Student: Which surface of the target does this binder cover?

Tutor: It lies across the β-strands and adjoining loops of UPF0250 protein Sde_3336, from Gammaproteobacteria. All the structures and binding changes we discuss are computed, not measured.

Student: The target sequence is MSNQEPPKIEFPCPDYPIKTLGVASDEFLDVVLAVMDKHAPGFDRDKLEVRASSKGKFQSYTVYITATGIEQLQAIHEDLKKHPGTRMVM

The starting design, an 85-residue helical minibinder, is RLRELRAVQARYYHRYTSLKTYYEYIAYILERAEGAEFMAEQTIEEAEAAARRYPEIADFLNGLIRRVKELLRRVRERIRRLRAQ

Co-folded model of the target and the binder:
Amino acid sequence: MSNQEPPKIEFPCPDYPIKTLGVASDEFLDVVLAVMDKHAPGFDRDKLEVRASSKGKFQSYTVYITATGIEQLQAIHEDLKKHPGTRMVM
Amino acid sequence: RLRELRAVQARYYHRYTSLKTYYEYIAYILERAEGAEFMAEQTIEEAEAAARRYPEIADFLNGLIRRVKELLRRVRERIRRLRAQ
Repeated sequence: MSNQEPPKIEFPCPDYPIKTLGVASDEFLDVVLAVMDKHAPGFDRDKLEVRASSKGKFQSYTVYITATGIEQLQAIHEDLKKHPGTRMVM
Repeated sequence: RLRELRAVQARYYHRYTSLKTYYEYIAYILERAEGAEFMAEQTIEEAEAAARRYPEIADFLNGLIRRVKELLRRVRERIRRLRAQ
């Protein structure tokens, strides 16, 4: 790590996780899924991972996609960050 | 196997840099700092599991884990200060 360039991803990259932190609401999950349907159609909904914060204020959603390139990932990040419930995308 | 290892390295490198940027530029109100805490805790847990699953890159992942643990300490300190206001 200290001696090397950041690791590079080869595309296509199967099972690439997109993790989104947001306020805990059913509407926010619908937003995340809609963005993924738009940019990564055919993602496996059964692999969706949901984690809630201890006080229930936040949820994080992990969606696994086949990442096809940097432009796709940037578009996903931009669309997710448009929504006021989104706190962090990683 | 090598593609998979590089993808895991990239995943956790980007998790760390995202958390660092969020701490440095965004997490200055209580709600945002609490979100950073939650995501840092998740990152540590998941990276520790990854270091066990992928021993070939455990040293790399443990280096990132140490850095995220330091961020988490700083986030928790900021939360304490924000709650005291």

What happens on mutating binder phenylalanine 38 to histidine?

Tutor: Phe38, on helix 2, rests against target Leu21, Arg51, Ala52, Ser53 and Phe58. The mutation is predicted to impair binding. Histidine adds a hydrogen bond to target Ser60 but loses Ala52 and Phe58, suggesting that a larger, less polar ring suits this patch.

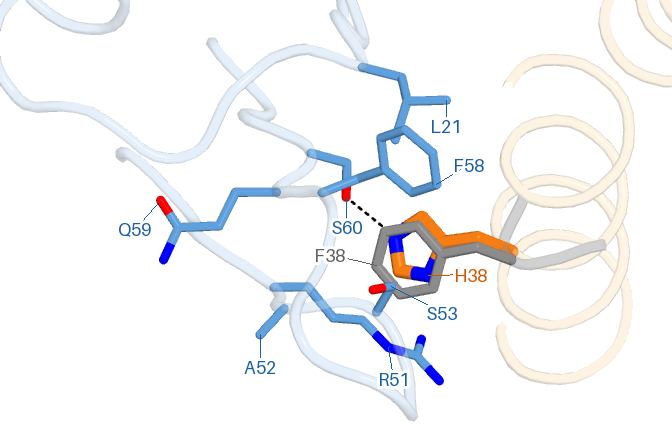
Phenylalanine 38 to histidine, with the old side chain gray, the new one orange, and target residues including Leu21, Phe58 and Ser60 blue. The close-ups each come from a single predicted structure, whose polar contacts are dashed; some don't hold up in repeat predictions, and the text doesn't count them.

Student: And glutamine 42 to tryptophan?

Tutor: Gln42, on helix 2, hydrogen-bonds to target Lys19 and Ser60 and touches Arg51. This variant is far inferior by the score. Tryptophan contacts Arg51 and Ser60 but makes neither hydrogen bond, and bulk is probably a poor substitute for them.

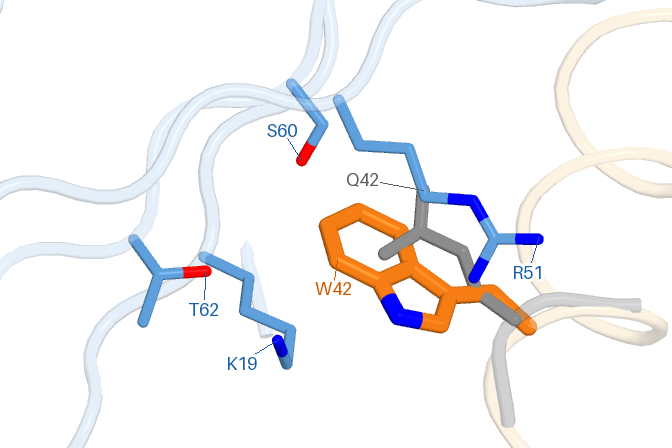
Glutamine 42 to tryptophan, beside target Lys19, Arg51 and Ser60.

Student: What about glutamate 34 to leucine?

Tutor: This helix 2 glutamate forms a salt bridge with target Lys57 and touches Phe58. Leucine is computed to be strongly unfavorable. No reliable bound arrangement emerges, so blaming the lost charge is only an inference.

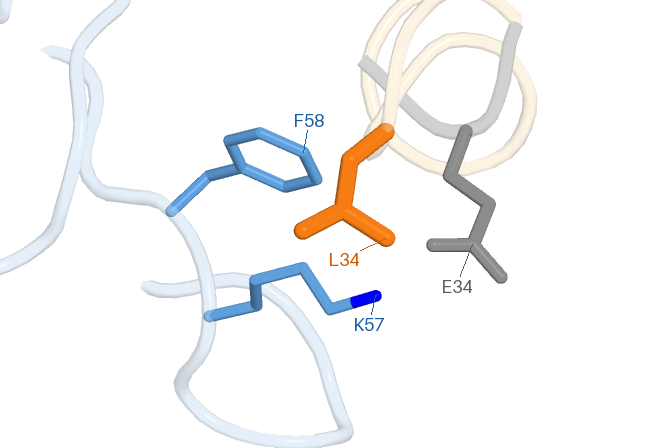
Glutamate 34 to leucine, overlaid on the earlier pose near target Lys57 and Phe58.

Student: On helix 1, how does alanine 10 to isoleucine fare?

Tutor: Ala10 sits against target Pro7 and Ile9. The mutation is predicted to impair binding greatly. Isoleucine holds no stable target contact, and binder Arg3 loses its hydrogen bond to the target's Pro12 backbone. The branched side chain may not fit.

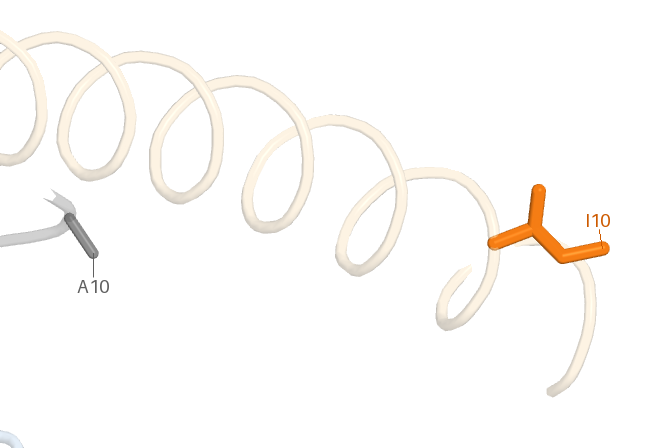
Alanine 10 to isoleucine, with the old binder overlaid on the new pose and no target residue within drawing range.

Student: And alanine 10 to glycine?

Tutor: That removes the methyl group facing target Pro7 and Ile9, and is computed to be favorable. Glycine only grazes them, while binder His14 gains contact with target Met90, and binder Tyr22 with target Arg87. Perhaps the helix settles more comfortably. This variant becomes the template, the design that further mutations build on.

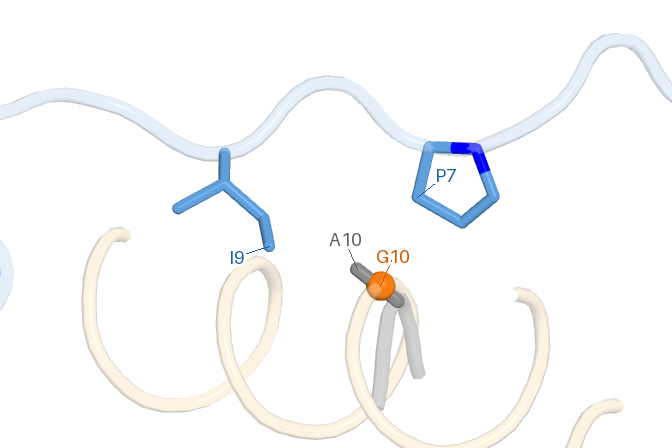
Alanine 10 to glycine, facing target Pro7 and Ile9.

Student: What does arginine 32 to leucine do?

Tutor: Arg32, on helix 2, lies against target Arg87 despite their shared positive charge. By the score, leucine is far inferior. It still touches Arg87, but binder Glu31 packs less against that residue, and binder Glu34 and Phe38 leave target Phe58. Arginine may help seat its neighbors.

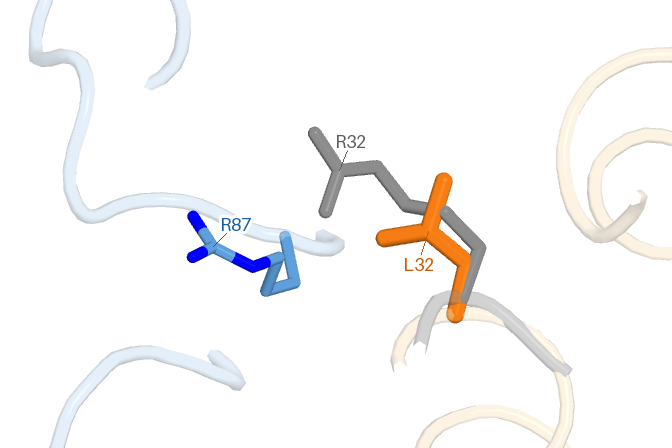
Arginine 32 to leucine, beside target Arg87.

Student: Suppose we combine leucine 19 to isoleucine with methionine 39 to tyrosine?

Tutor: Leu19 on helix 1 and Met39 on helix 2 both contact target Met88 and Met90, and Met39 also reaches target Lys19 and Leu21. The pair is predicted to impair binding severely, and yields no trustworthy complex. This hydrophobic cluster may be sensitive to shape, though either mutation could be responsible.

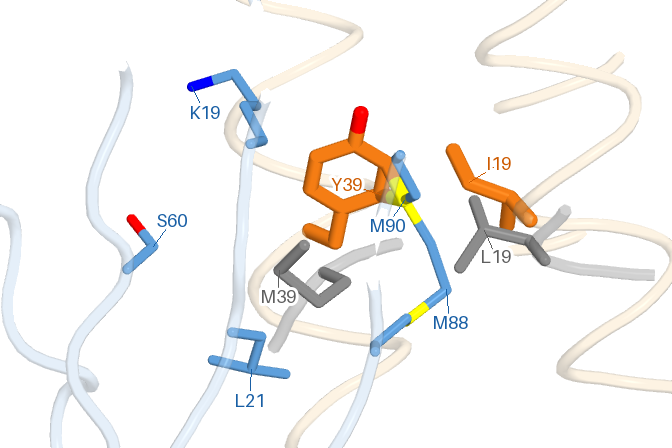
Methionine 39 to tyrosine and leucine 19 to isoleucine, near target Lys19, Leu21, Met88 and Met90.

Student: How about tyrosine 13 to tryptophan with phenylalanine 38 to threonine?

Tutor: Tyr13, on helix 1, touches target Pro6 and Pro7, while Phe38 covers the patch around target Leu21. The variant is inferior by the score. Tryptophan adds target Gln4, but threonine retains only Leu21 and Ser53. Losing the ring plausibly hurts, although the effects aren't separated.

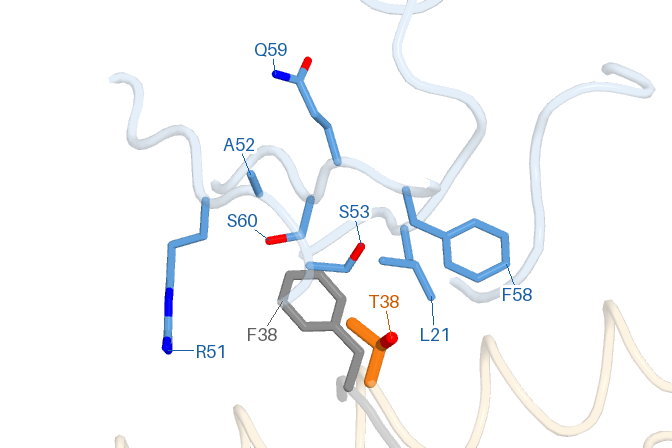
Phenylalanine 38 to threonine, among target Leu21, Arg51, Ser53 and Phe58.

Student: And arginine 3 to valine with phenylalanine 38 to asparagine?

Tutor: Arg3, on helix 1, forms a salt bridge with target Glu10 and a hydrogen bond to the Pro12 backbone. Phe38 covers the same patch as before. Together the mutations are computed to be highly unfavorable. Without a dependable pose, I can only suspect the missing charge, the missing ring or both.

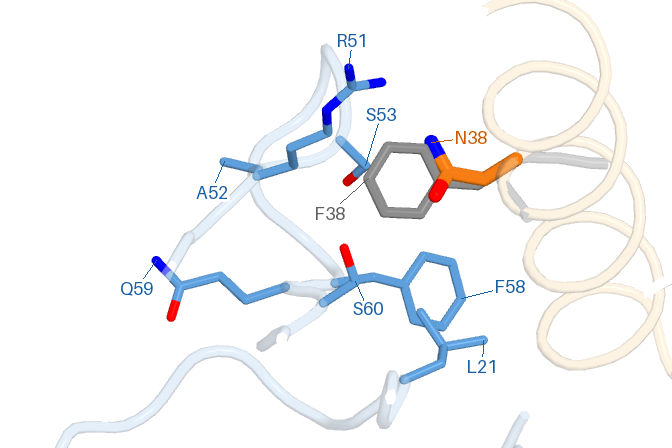
Phenylalanine 38 to asparagine, overlaid on the earlier pose near target Leu21, Arg51 and Phe58.

Student: What about glycine 10 to leucine?

Tutor: Gly10 just brushes target Pro7 and Ile9. Leucine is predicted to impair binding sharply. It contacts both, but binder Arg3 loses packing against target Glu10, and binder Arg32 against target Arg87. As with isoleucine, bulk here seems to disturb the fit elsewhere.

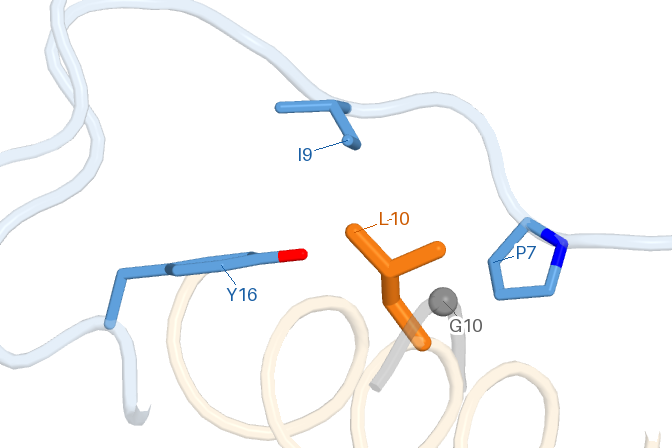
Glycine 10 to leucine, near target Pro7, Ile9 and Tyr16.

Student: On helix 3, what does glycine 63 to arginine do?

Tutor: Gly63 has no persistent contact with the target. The mutation is computed to be unfavorable. Arginine has none either, so the contacts don't explain this result.

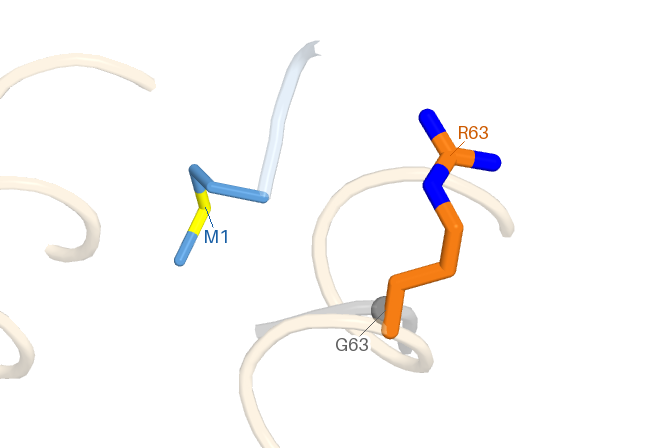
Glycine 63 to arginine, shown with target Met1.

Student: And glutamine 9 to methionine with serine 18 to valine?

Tutor: Both sit on helix 1, Gln9 against target Pro7 and Ser18 against target Met90. The pair is predicted to improve binding and joins Gly10 in the template. Methionine keeps Pro7, although binder Tyr13 loses it, and valine touches both target Met88 and Met90. Nonpolar side chains probably suit these nonpolar partners, but neither mutation can be credited alone.

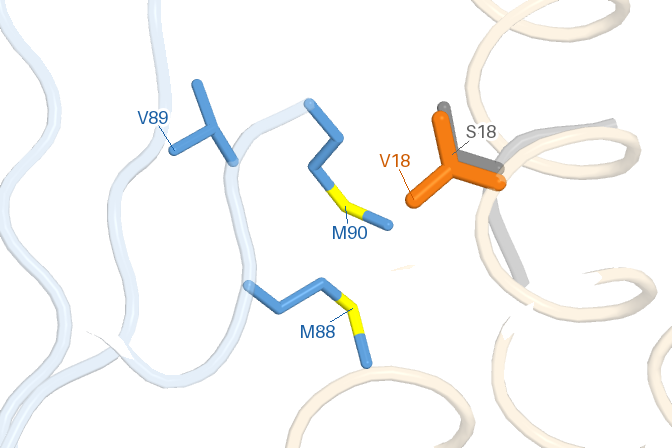
Serine 18 to valine, beside target Met88, Val89 and Met90.

Student: What of arginine 3 to lysine with arginine 6 to glutamate?

Tutor: Both helix 1 arginines form salt bridges with target Glu10, and Arg3 also bonds to the target's Pro12 backbone. Predicted binding is about unchanged, so the template stays. Lysine keeps only the salt bridge, and glutamate puts a like charge near Glu10. The contacts don't explain why this is tolerated.

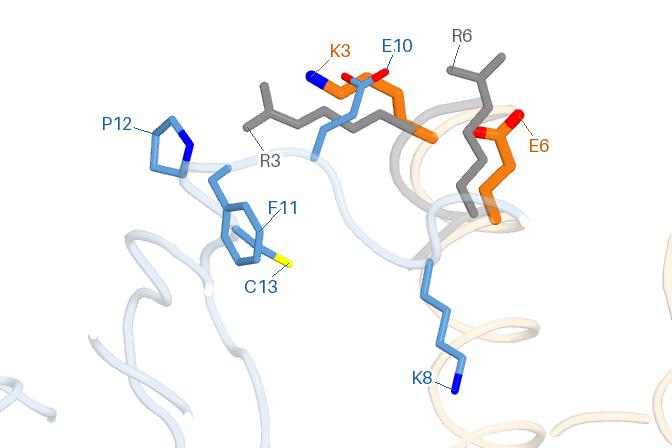
Arginine 3 to lysine and arginine 6 to glutamate, near target Glu10 and Pro12.

Student: How does glycine 35 to leucine fare?

Tutor: Gly35, on helix 2, lightly meets target Leu21 and Phe58. The variant is far inferior by the score. Leucine presses against both and target Arg87, but the binder shifts, breaking its Arg3 hydrogen bond and Arg6 salt bridge. There is probably too little room for this side chain.

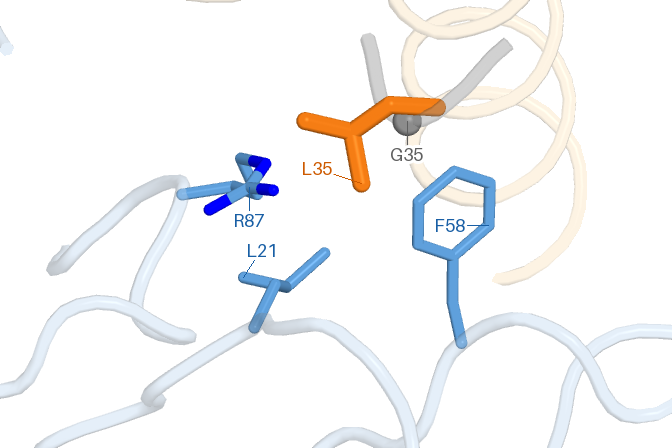
Glycine 35 to leucine, among target Leu21, Phe58 and Arg87.

Student: And arginine 83 to lysine?

Tutor: Arg83, on helix 3, sits near the target's similarly charged Lys55. The swap is computed to be roughly neutral and isn't kept. Lysine leaves the same charge nearby, which may be why.

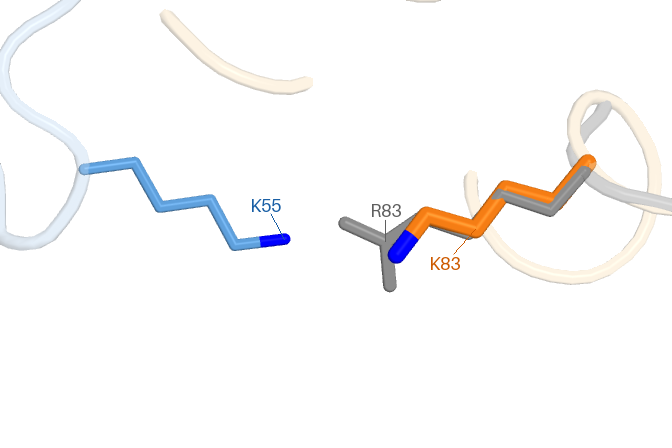
Arginine 83 to lysine, near target Lys55.

Student: What about glutamate 31 to leucine with glutamate 34 to aspartate?

Tutor: In this template, both helix 2 glutamates touch target Phe58, and Glu31 also meets target Lys57 and forms a salt bridge with Arg87. The combination is predicted to impair binding greatly. Aspartate keeps Phe58, whereas leucine finds no lasting partner. The lost bridge is a likely cause, though shortening residue 34 could contribute.

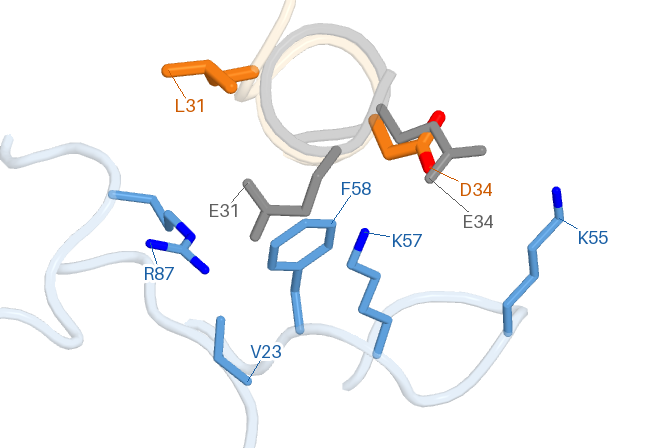
Glutamate 34 to aspartate and glutamate 31 to leucine, near target Lys57, Phe58 and Arg87.

Student: And tyrosine 22 to arginine?

Tutor: Tyr22, on helix 1, lies against target Arg87 and Met88 and hydrogen-bonds to the Arg87 backbone. Arginine is computed to be very unfavorable. It keeps none of these contacts, and binder Leu19 loses target Met88. A flexible cation probably replaces the ring poorly beside a positive target residue.

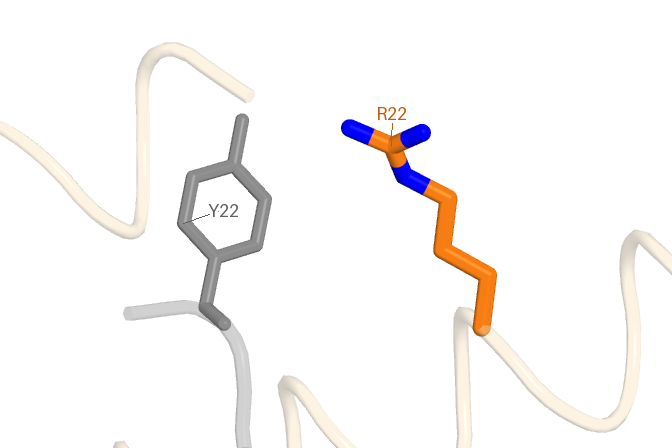
Tyrosine 22 to arginine, with the old binder overlaid on the new pose and no target residue within drawing range.

Student: What does arginine 11 to isoleucine do?

Tutor: Arg11, on helix 1, touches target Pro17. Isoleucine is superior by the score and enters the template. It keeps Pro17 and adds target Tyr16, so a compact hydrophobic side chain seems to suit those rings.

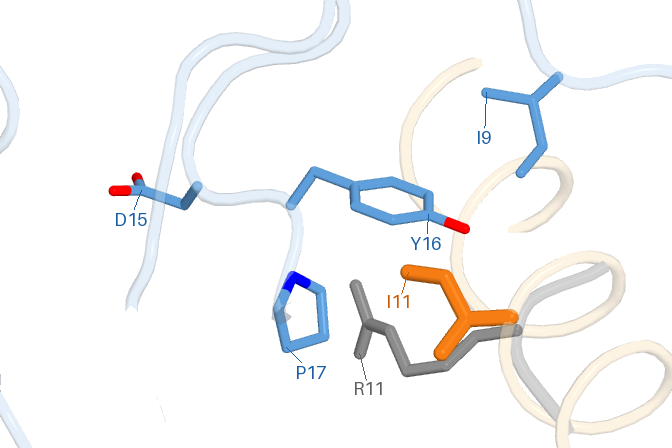
Arginine 11 to isoleucine, near target Ile9, Tyr16 and Pro17.

Student: Which design ranks best overall?

Tutor: The one carrying Met9, Gly10, Ile11 and Val18, which is far superior to the start by the score and has a confidently predicted interface. Its sequence is RLRELRAVMGIYYHRYTVLKTYYEYIAYILERAEGAEFMAEQTIEEAEAAARRYPEIADFLNGLIRRVKELLRRVRERIRRLRAQ

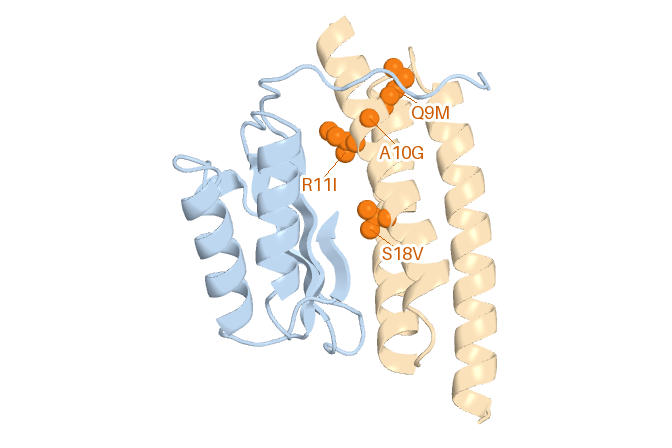
The final complex, with the target pale blue, the binder pale orange, and side chains differing from the start as orange spheres.

Student: So what does this target want from a binder?

Tutor: The predictions favor hydrophobic cover for target Met88 and Met90, supplied by binder Val18, Leu19 and Met39, with binder Ile11 against target Tyr16 and Pro17. They also favor two binder rings, Phe38 over the target's Leu21 patch and Tyr22 beside its Arg87.

Around that packing, they favor polar partners for the target's basic residues. Binder Gln42 supplies hydrogen bonds, and Glu31 and Glu34 pair with target Arg87 and Lys57. Binder Glu45 and Glu46 also form modelled salt bridges, though no variant tests them.

The predictions argue against bulk at binder positions 10 and 35, where glycine does best, and against trading those polar partners for hydrophobic side chains. They also favor keeping binder Arg32 over leucine, so a like charge near the target is not, by itself, a reason to replace a residue.